The binder covers a mostly helical surface near the start of the target's chain, where exposed hydrophobic side chains sit among small polar ones. The target is an ArsR family transcriptional regulator from Gammaproteobacteria, possibly just one domain of it, and the binder is a nanobody. Nothing here is measured in a lab: every structure and every effect is a computed prediction.

Target sequence: MDNQHTIAIFEALSSVVRLDAFRLLVRMGKEGMVAGEMAKTLTVSPANLSFHLKALTQAGLLAVEQQGRFQRYRANIPVIVERIP

Starting nanobody: QVQLQESGGGSVQAGGSLTLSCAASGYTNSIIAMGWFRQAPGKENEGVAAIIISIGLTTYADSVKGRFTISRDNAKDTVYLRMNSLKPEDTAIYYCASASPGENYDDAEYYWGQGTQVTVSS

Predicted starting complex, target first:
Amino acid sequence: MDNQHTIAIFEALSSVVRLDAFRLLVRMGKEGMVAGEMAKTLTVSPANLSFHLKALTQAGLLAVEQQGRFQRYRANIPVIVERIP
Amino acid sequence: QVQLQESGGGSVQAGGSLTLSCAASGYTNSIIAMGWFRQAPGKENEGVAAIIISIGLTTYADSVKGRFTISRDNAKDTVYLRMNSLKPEDTAIYYCASASPGENYDDAEYYWGQGTQVTVSS
Repeated sequence: MDNQHTIAIFEALSSVVRLDAFRLLVRMGKEGMVAGEMAKTLTVSPANLSFHLKALTQAGLLAVEQQGRFQRYRANIPVIVERIP
Repeated sequence: QVQLQESGGGSVQAGGSLTLSCAASGYTNSIIAMGWFRQAPGKENEGVAAIIISIGLTTYADSVKGRFTISRDNAKDTVYLRMNSLKPEDTAIYYCASASPGENYDDAEYYWGQGTQVTVSS
């Protein structure tokens, strides 16, 4: 439901692990990153990260592409970064 | 560990404006996100606006885009919801919520205010 989008984003990014994963993918831009490398970079187990990446994807924040045995993730929605004075 | 206090609710005519405030206290350095939610009688709870503190991302429900603005005062750990062009369907109890890391960082601990009533008359 479109009117639930704000709730989904709030909950999806209200985790240190999910926030770090999202920030990493924003930095990687259009290339994105393979899930295995993300797990290594973020120092989390692949199973734990997979759970978090699924949540971010369901919230519409990520897209995933199957590349053989690997899954490559990209930040899906442009993020407007606003610095609050 | 976090306490939230809303203020600024009240009654206004359609087309009017109100600004809600939410002051956070306690372990406010831990707060990852803050947001506004609302519930009208007989309706589901609805996310209105949220801000993700460390990246400054703001997000809005489609029904309020262009009319409502969430902002934050870093010096006071306070977020605001400026509501313009109010409509009768905006009538609801508005709740402030915050998220902080849970014990294992995988989850969040959510804190809620008591709510403030906004009534918009036609």

Numbering runs sequentially along each chain and follows no antibody scheme. At the start, the binder's A33, F37, A50, A99 and Y110 gather around the target's F10. Its CDR2 loop lies along target residues including I9, L13 and F22, while CDR3 reaches V16, N48 and H52. Each trial edits the best design so far, called the template, and is compared with it.

## Trial 1: I51V

The I51V variant shows poorer predicted binding. The binder's I51, in CDR2, has no steady contact with the target, yet with valine the complex cannot be modelled confidently. The missing methyl group may help support the loop from within, though the contacts offer no explanation. The template keeps I51.

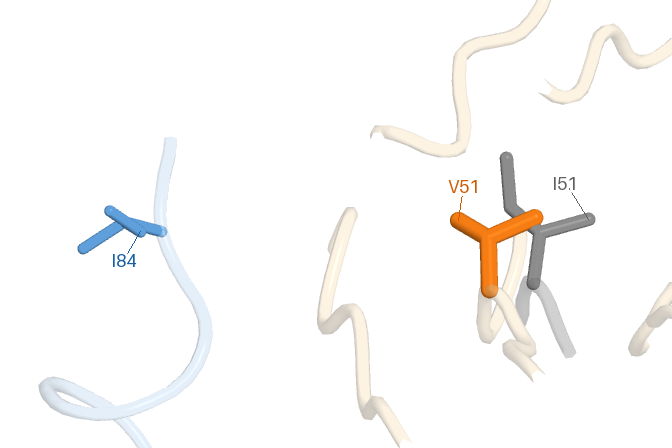
I51V near the target's I84, with the old side chain in gray, the new one in orange and the target in blue. Dashes in these pictures mark polar contacts in a single prediction; the description keeps to bonds found in a majority of the models.

## Trial 2: G56D

Once G56D is introduced, the predicted interaction weakens. This CDR2 glycine has no regular partner on the target, and aspartate leaves the binder's placement uncertain. Glycine can adopt backbone angles that other residues find costly, so the loop may need it to turn. G56 stays.

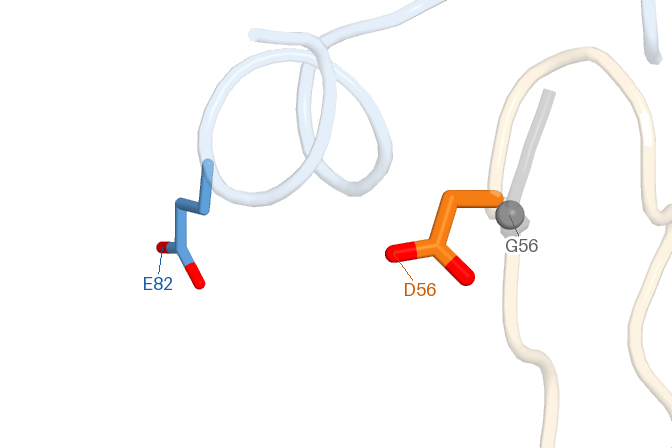
G56D beside the target's E82.

## Trial 3: A99S

The A99S variant is a keeper, predicted to bind better. Alanine at this CDR3 position rests against the target's F10, whereas serine hydrogen-bonds to the target's S14. The likely benefit is a hydroxyl that reaches a polar partner while adding little bulk. Elsewhere, binder I55 gains contact with target I84, and binder D62 forms a backbone hydrogen bond with target D2. S99 joins the template.

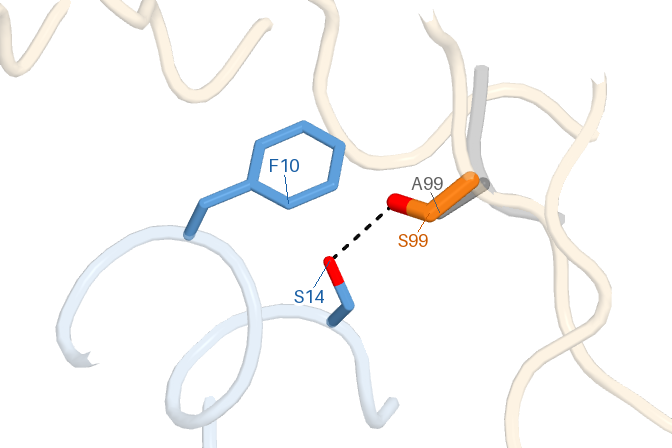
A99S with the target's F10 and S14.

## Trial 4: Y110H

Y110H, in CDR3, strongly disfavors binding in the model. The tyrosine lies against the target's F10 and S14, and with histidine no reliable arrangement emerges. A smaller, more polar ring probably covers the exposed phenylalanine less well. The template keeps Y110.

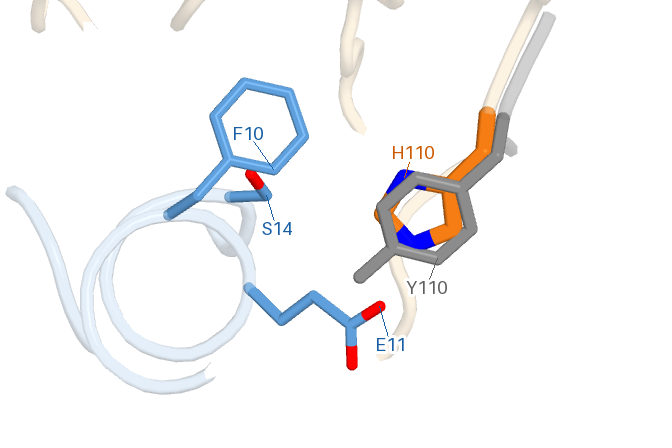
Y110H with the target's F10, E11 and S14.

## Trial 5: A33V

The A33V variant shows much poorer predicted binding. This CDR1 alanine touches the target's F10, and the valine version has no convincing fit. Although valine is more hydrophobic, its branched side chain may crowd a space that a methyl group already fills. A33 stays.

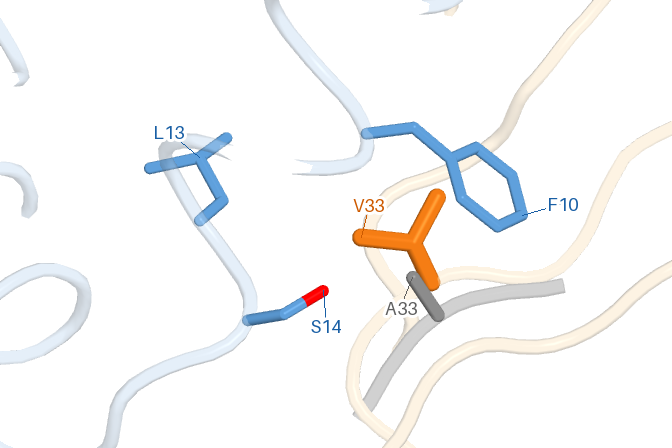
A33V with the target's F10, L13 and S14.

## Trial 6: A50D

Once A50D is introduced, the modelled interaction weakens sharply. The binder's A50 meets the target's F10 from CDR2, and with aspartate the binder cannot be placed with confidence. Burying a charge against a phenyl ring would strip away its water and offer little in return, which plausibly explains the loss. The edit is discarded.

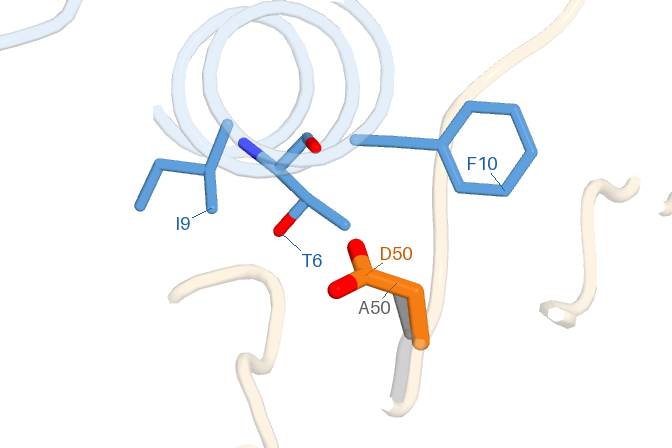
A50D with the target's T6, I9 and F10.

## Trial 7: D106Y

The D106Y variant is one to keep, with better predicted binding. The CDR3 aspartate hydrogen-bonds to the target's N48 and H52. Tyrosine gives up those bonds but lies against both residues, extends to V17 and V44, and makes a backbone hydrogen bond with S15.

Its neighbor on the binder, Y105, gains a backbone-to-backbone bond with target V17 and a hydrogen bond to target D20. Meanwhile, binder I32 loses target S15, and binder D62 loses target D2. Broader coverage of this partly hydrophobic patch seems to outweigh the losses, and Y106 enters the template.

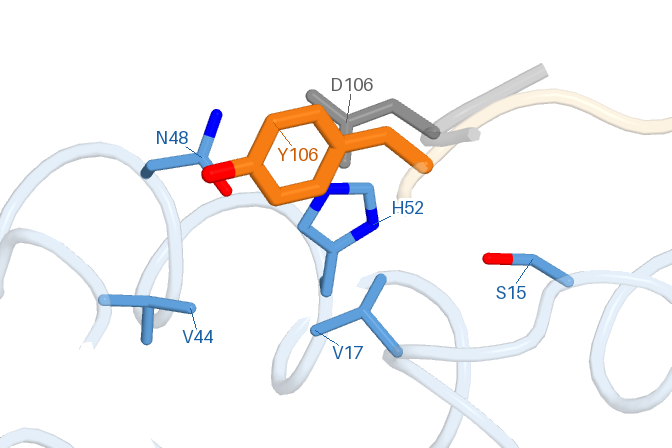
D106Y with the target's S15, V17, V44, N48 and H52.

## Trial 8: I55V

I55V, in CDR2, disfavors predicted binding on this template. Isoleucine sits against the target's F22, and valine keeps that contact while also touching R23. The contacts therefore do not explain why the shorter side chain fares worse here. The template is unchanged.

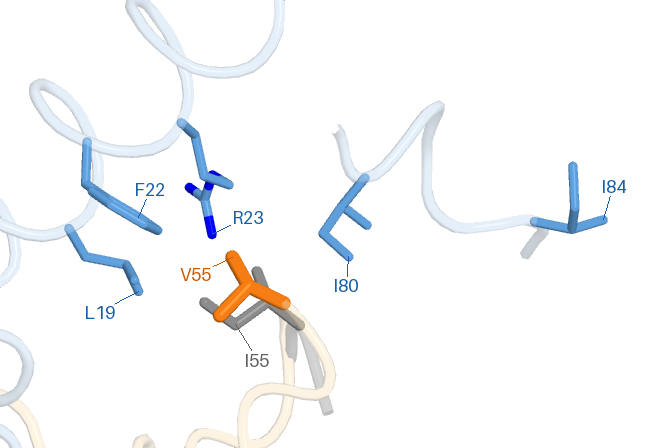
I55V with the target's L19, F22, R23, I80 and I84.

## Trial 9: G56R, S99Y and D107E

The variant with G56R, S99Y and D107E shows far poorer predicted binding. In the template, G56 has no steady target contact, S99 hydrogen-bonds to target S14, and D107 grazes target S15. The variant yields no dependable complex. A bulky tyrosine in serine's small space is a reasonable suspect, but the edits cannot be separated, and none is kept.

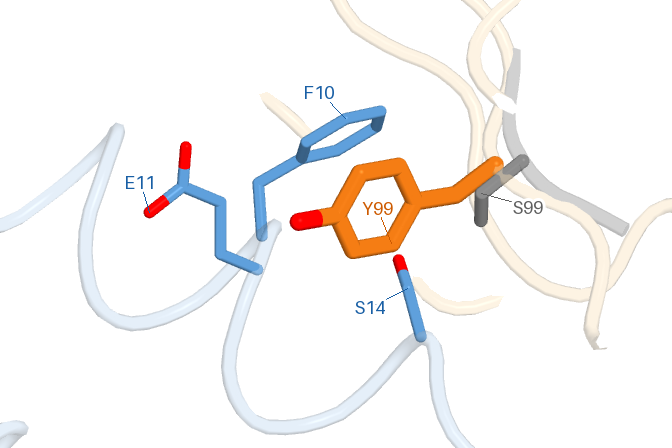
S99Y with the target's F10, E11 and S14.

## Trial 10: S54K

Once S54K is introduced, the predicted interaction stays about the same. The CDR2 serine hydrogen-bonds to the target's R23. Lysine instead leans on the target's L19, and binder I55 picks up L19 and R23. This looks like an even trade of a polar bond for nonpolar contact, and the template stays as it is.

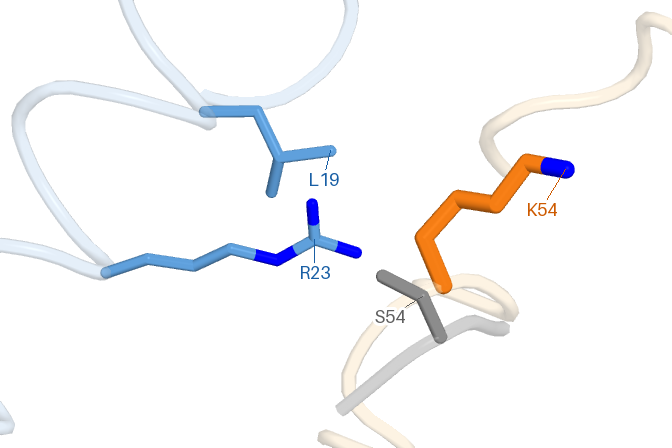
S54K with the target's L19 and R23.

## Trial 11: D107N

The D107N variant is one to drop, as it is predicted to bind far worse. The CDR3 aspartate only brushes the target's S15, and asparagine has no steady contact at all. Nearby, however, binder Y105 loses its hydrogen bonds to target V17 and D20. New contacts from binder I32 to target S15 and binder I55 to target R23 do not make up the difference. The aspartate may help hold CDR3 in the shape that presents Y105.

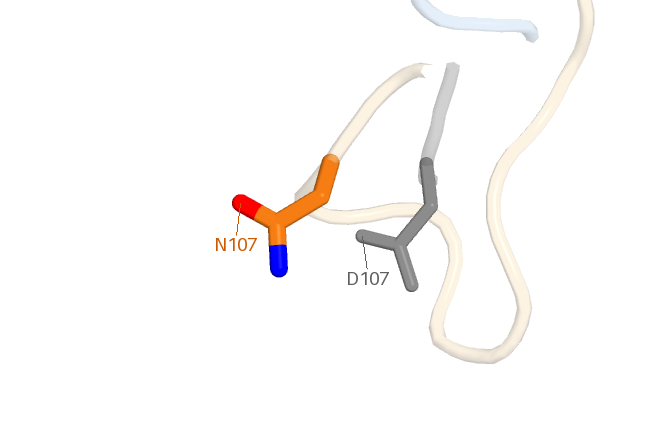
D107N, with no target residue close enough to be drawn.

## Trial 12: N29G, A33G and S99A

Together, N29G, A33G and S99A strongly disfavor modelled binding, and no trustworthy placement remains. N29 in CDR1 has no steady target contact, but A33G removes a methyl group that touches target F10, and S99A removes the hydroxyl that bonds to target S14. Trial 3 suggests that returning to alanine costs something, while the glycines may also loosen CDR1. All three edits are discarded.

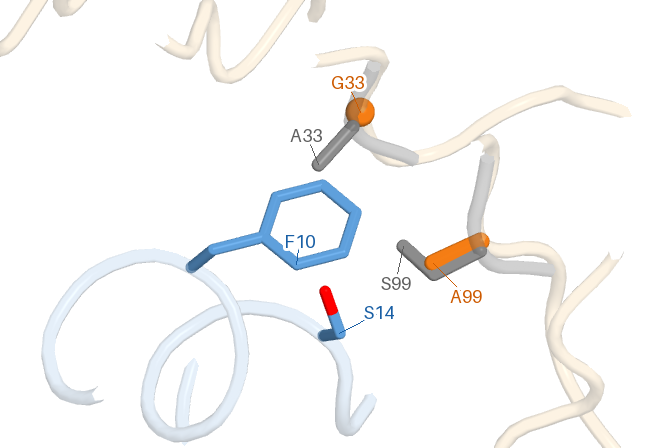
S99A and A33G with the target's F10 and S14.

## Trial 13: S98P

The S98P variant shows much poorer computed binding. S98 makes only glancing contact with the target's F10, yet proline leaves the complex uncertain. Proline restricts the backbone and lacks an amide hydrogen, so it may distort the base of CDR3 next to the binder's S99. S98 stays.

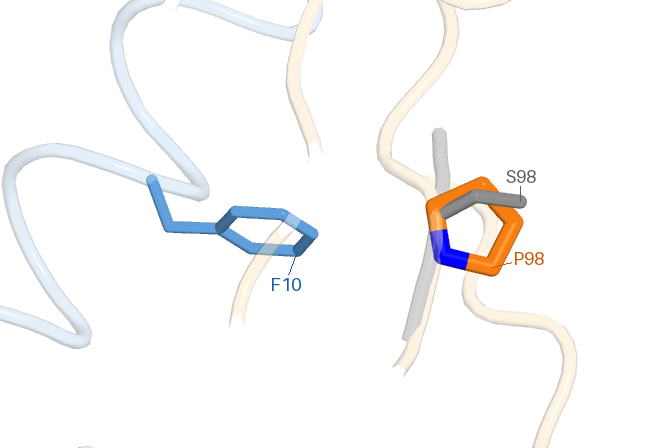
S98P with the target's F10.

## Trial 14: M34R

Once M34R is introduced, the predicted interaction is essentially unaltered. Methionine and arginine both just skim the target's F10, so this CDR1 side chain probably contributes little to the interface. Binder I55 gains target R23 and P85, and binder D62 regains its backbone bond with target D2, without a net benefit. The template keeps M34.

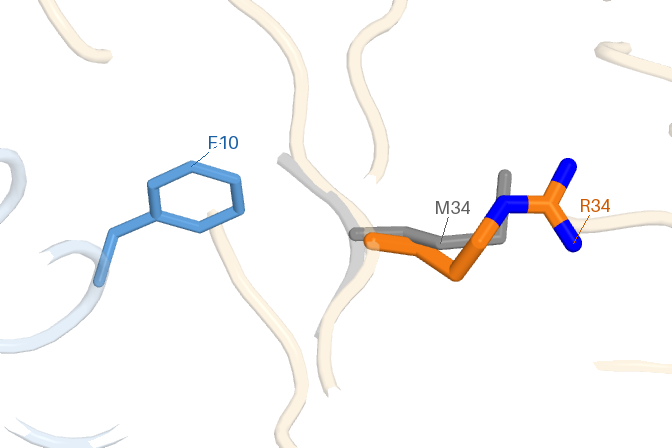
M34R with the target's F10.

## Trial 15: Y105Q

The Y105Q variant is dropped, with worse predicted binding. This CDR3 tyrosine covers the target's V16, V17, D20 and V44, with hydrogen bonds to V17 and D20. Glutamine bonds to the target's N48 and H52 instead, while binder Y106 loses its bond to S15 and its contact with H52. The new polar bonds appear to be a poor substitute for a ring lying across the valines.

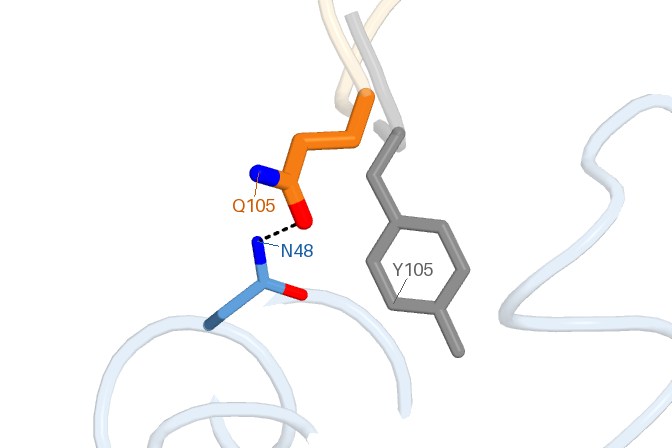
Y105Q with the target's N48.

## Trial 16: S54K, I55V and E103D

Together, S54K, I55V and E103D favor binding in the model. K54 rests on the target's L19 and now also makes a backbone hydrogen bond with R23. V55 keeps the contact with target F22, and binder I52 gains target I9. Position 103 in CDR3 has no steady target contact before or after.

Alone, S54K is neutral and I55V is unfavorable, so the result is hard to foresee. The neighboring edits may let CDR2 settle differently, or E103D may act indirectly. No single edit can take the credit, and all three enter the template.

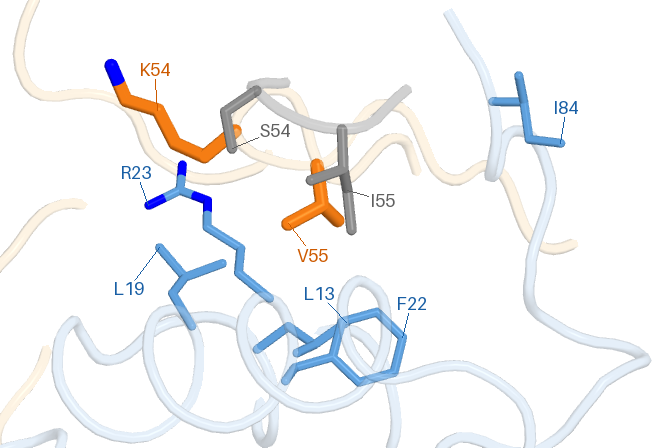
I55V and S54K with the target's L13, L19, F22, R23 and I84.

## Trial 17: I32M, A97I and Y110H

The variant with I32M, A97I and Y110H shows far poorer predicted binding. In the template, I32 contacts target S14 and L19, A97 lightly touches F10, and Y110 lies against F10 and S14. The edited binder finds no clear position. Y110H is very damaging alone in trial 4 and may be enough here, leaving the other edits unjudged. None is kept.

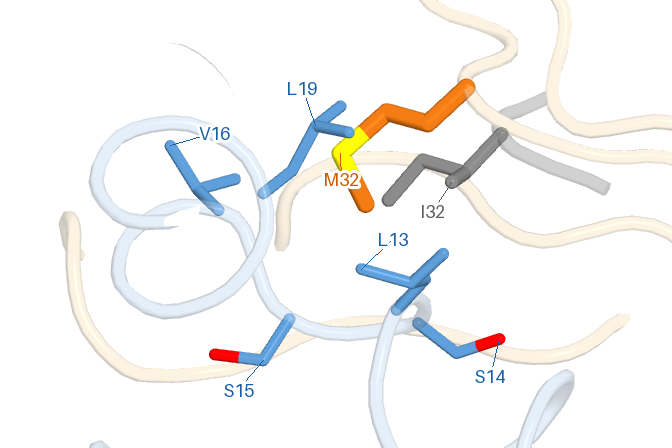
I32M with the target's L13, S14, S15, V16 and L19.

## Trial 18: I52L, S99Y and Y106L

Once I52L, S99Y and Y106L are introduced, the computed interaction weakens greatly, and its geometry becomes unreliable. The edits reshape the side chain against target I9 and L13, replace the serine bonded to S14, and remove the ring covering V17, N48 and H52. S99Y again accompanies a large loss, which fits crowding near target F10 without proving it. The template stands.

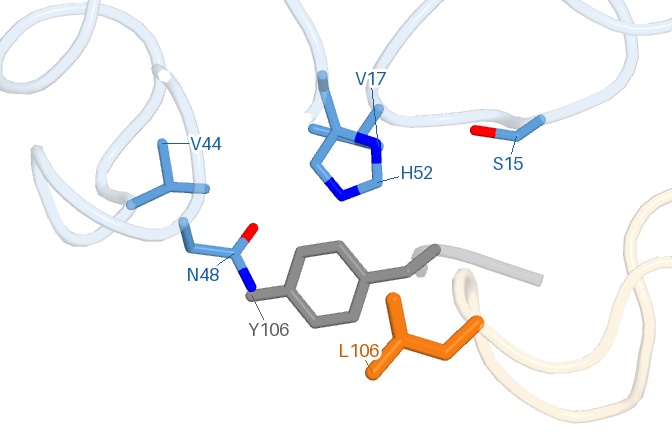
Y106L with the target's S15, V17, V44, N48 and H52.

## Trial 19: T59K, Y106F and Y110L

The variant with T59K, Y106F and Y110L is dropped, since it is expected to bind far worse. T59K puts a long, charged side chain where threonine meets target T6 and I9. Y106F removes the hydroxyl from the ring beside target N48 and H52, and Y110L removes the ring against F10 and S14. With no credible complex to inspect, the loss cannot be assigned to any one edit.

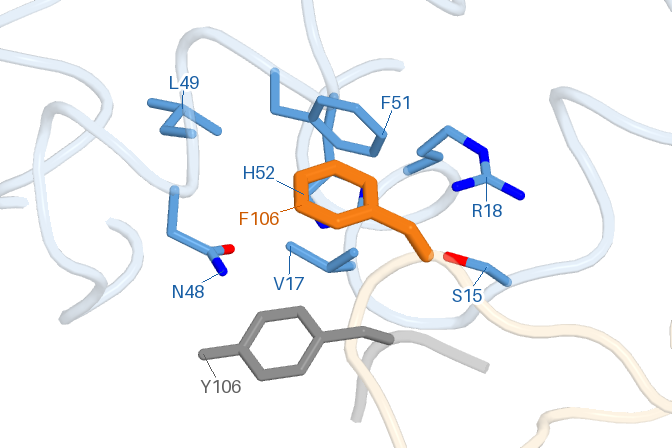
Y106F with target residues including S15, V17, N48 and H52.

## The best design

The best design is the template from trial 16, carrying S54K, I55V, A99S, E103D and D106Y. It is predicted to bind far better than the starting nanobody, although confidence in its modelled interface is only moderate.

Final sequence: QVQLQESGGGSVQAGGSLTLSCAASGYTNSIIAMGWFRQAPGKENEGVAAIIIKVGLTTYADSVKGRFTISRDNAKDTVYLRMNSLKPEDTAIYYCASSSPGDNYYDAEYYWGQGTQVTVSS

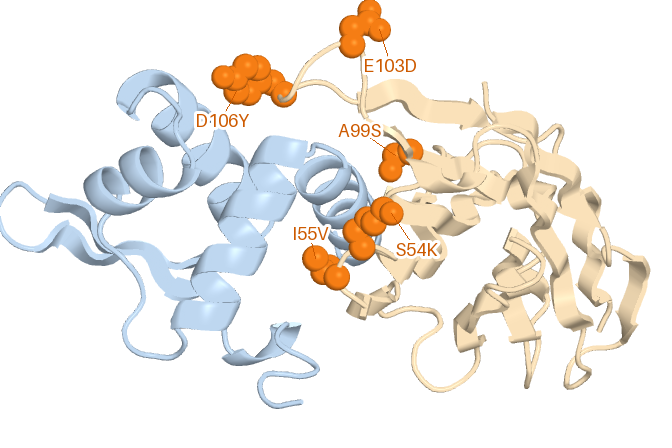
The whole final complex, with the target in pale blue, the binder in pale orange and the side chains that differ from the start as orange spheres.

## What this target wants

The predictions favor a close fit around the target's F10 and S14. On the binder, that means small alanines at 33 and 50, aromatic rings at F37 and Y110, and a serine at 99 to hydrogen-bond with S14. Over the target's patch of V16, V17, D20, V44, N48 and H52, they favor tyrosines at binder positions 105 and 106, combining broad contact with hydrogen bonds.

Along the target's I9, L13, L19 and F22, the favored CDR2 offers mostly nonpolar contact through I52, V55 and the long side chain of K54. The gain from K54 and V55 appears only when they come together with D103.

The predictions argue against extra bulk at binder position 33, negative charge at 50, glutamine at 105, histidine at 110 and probably a large ring at 99. They also favor keeping the binder's I51, G56, S98 and D107, which touch the target little or not at all but may shape the loops that do.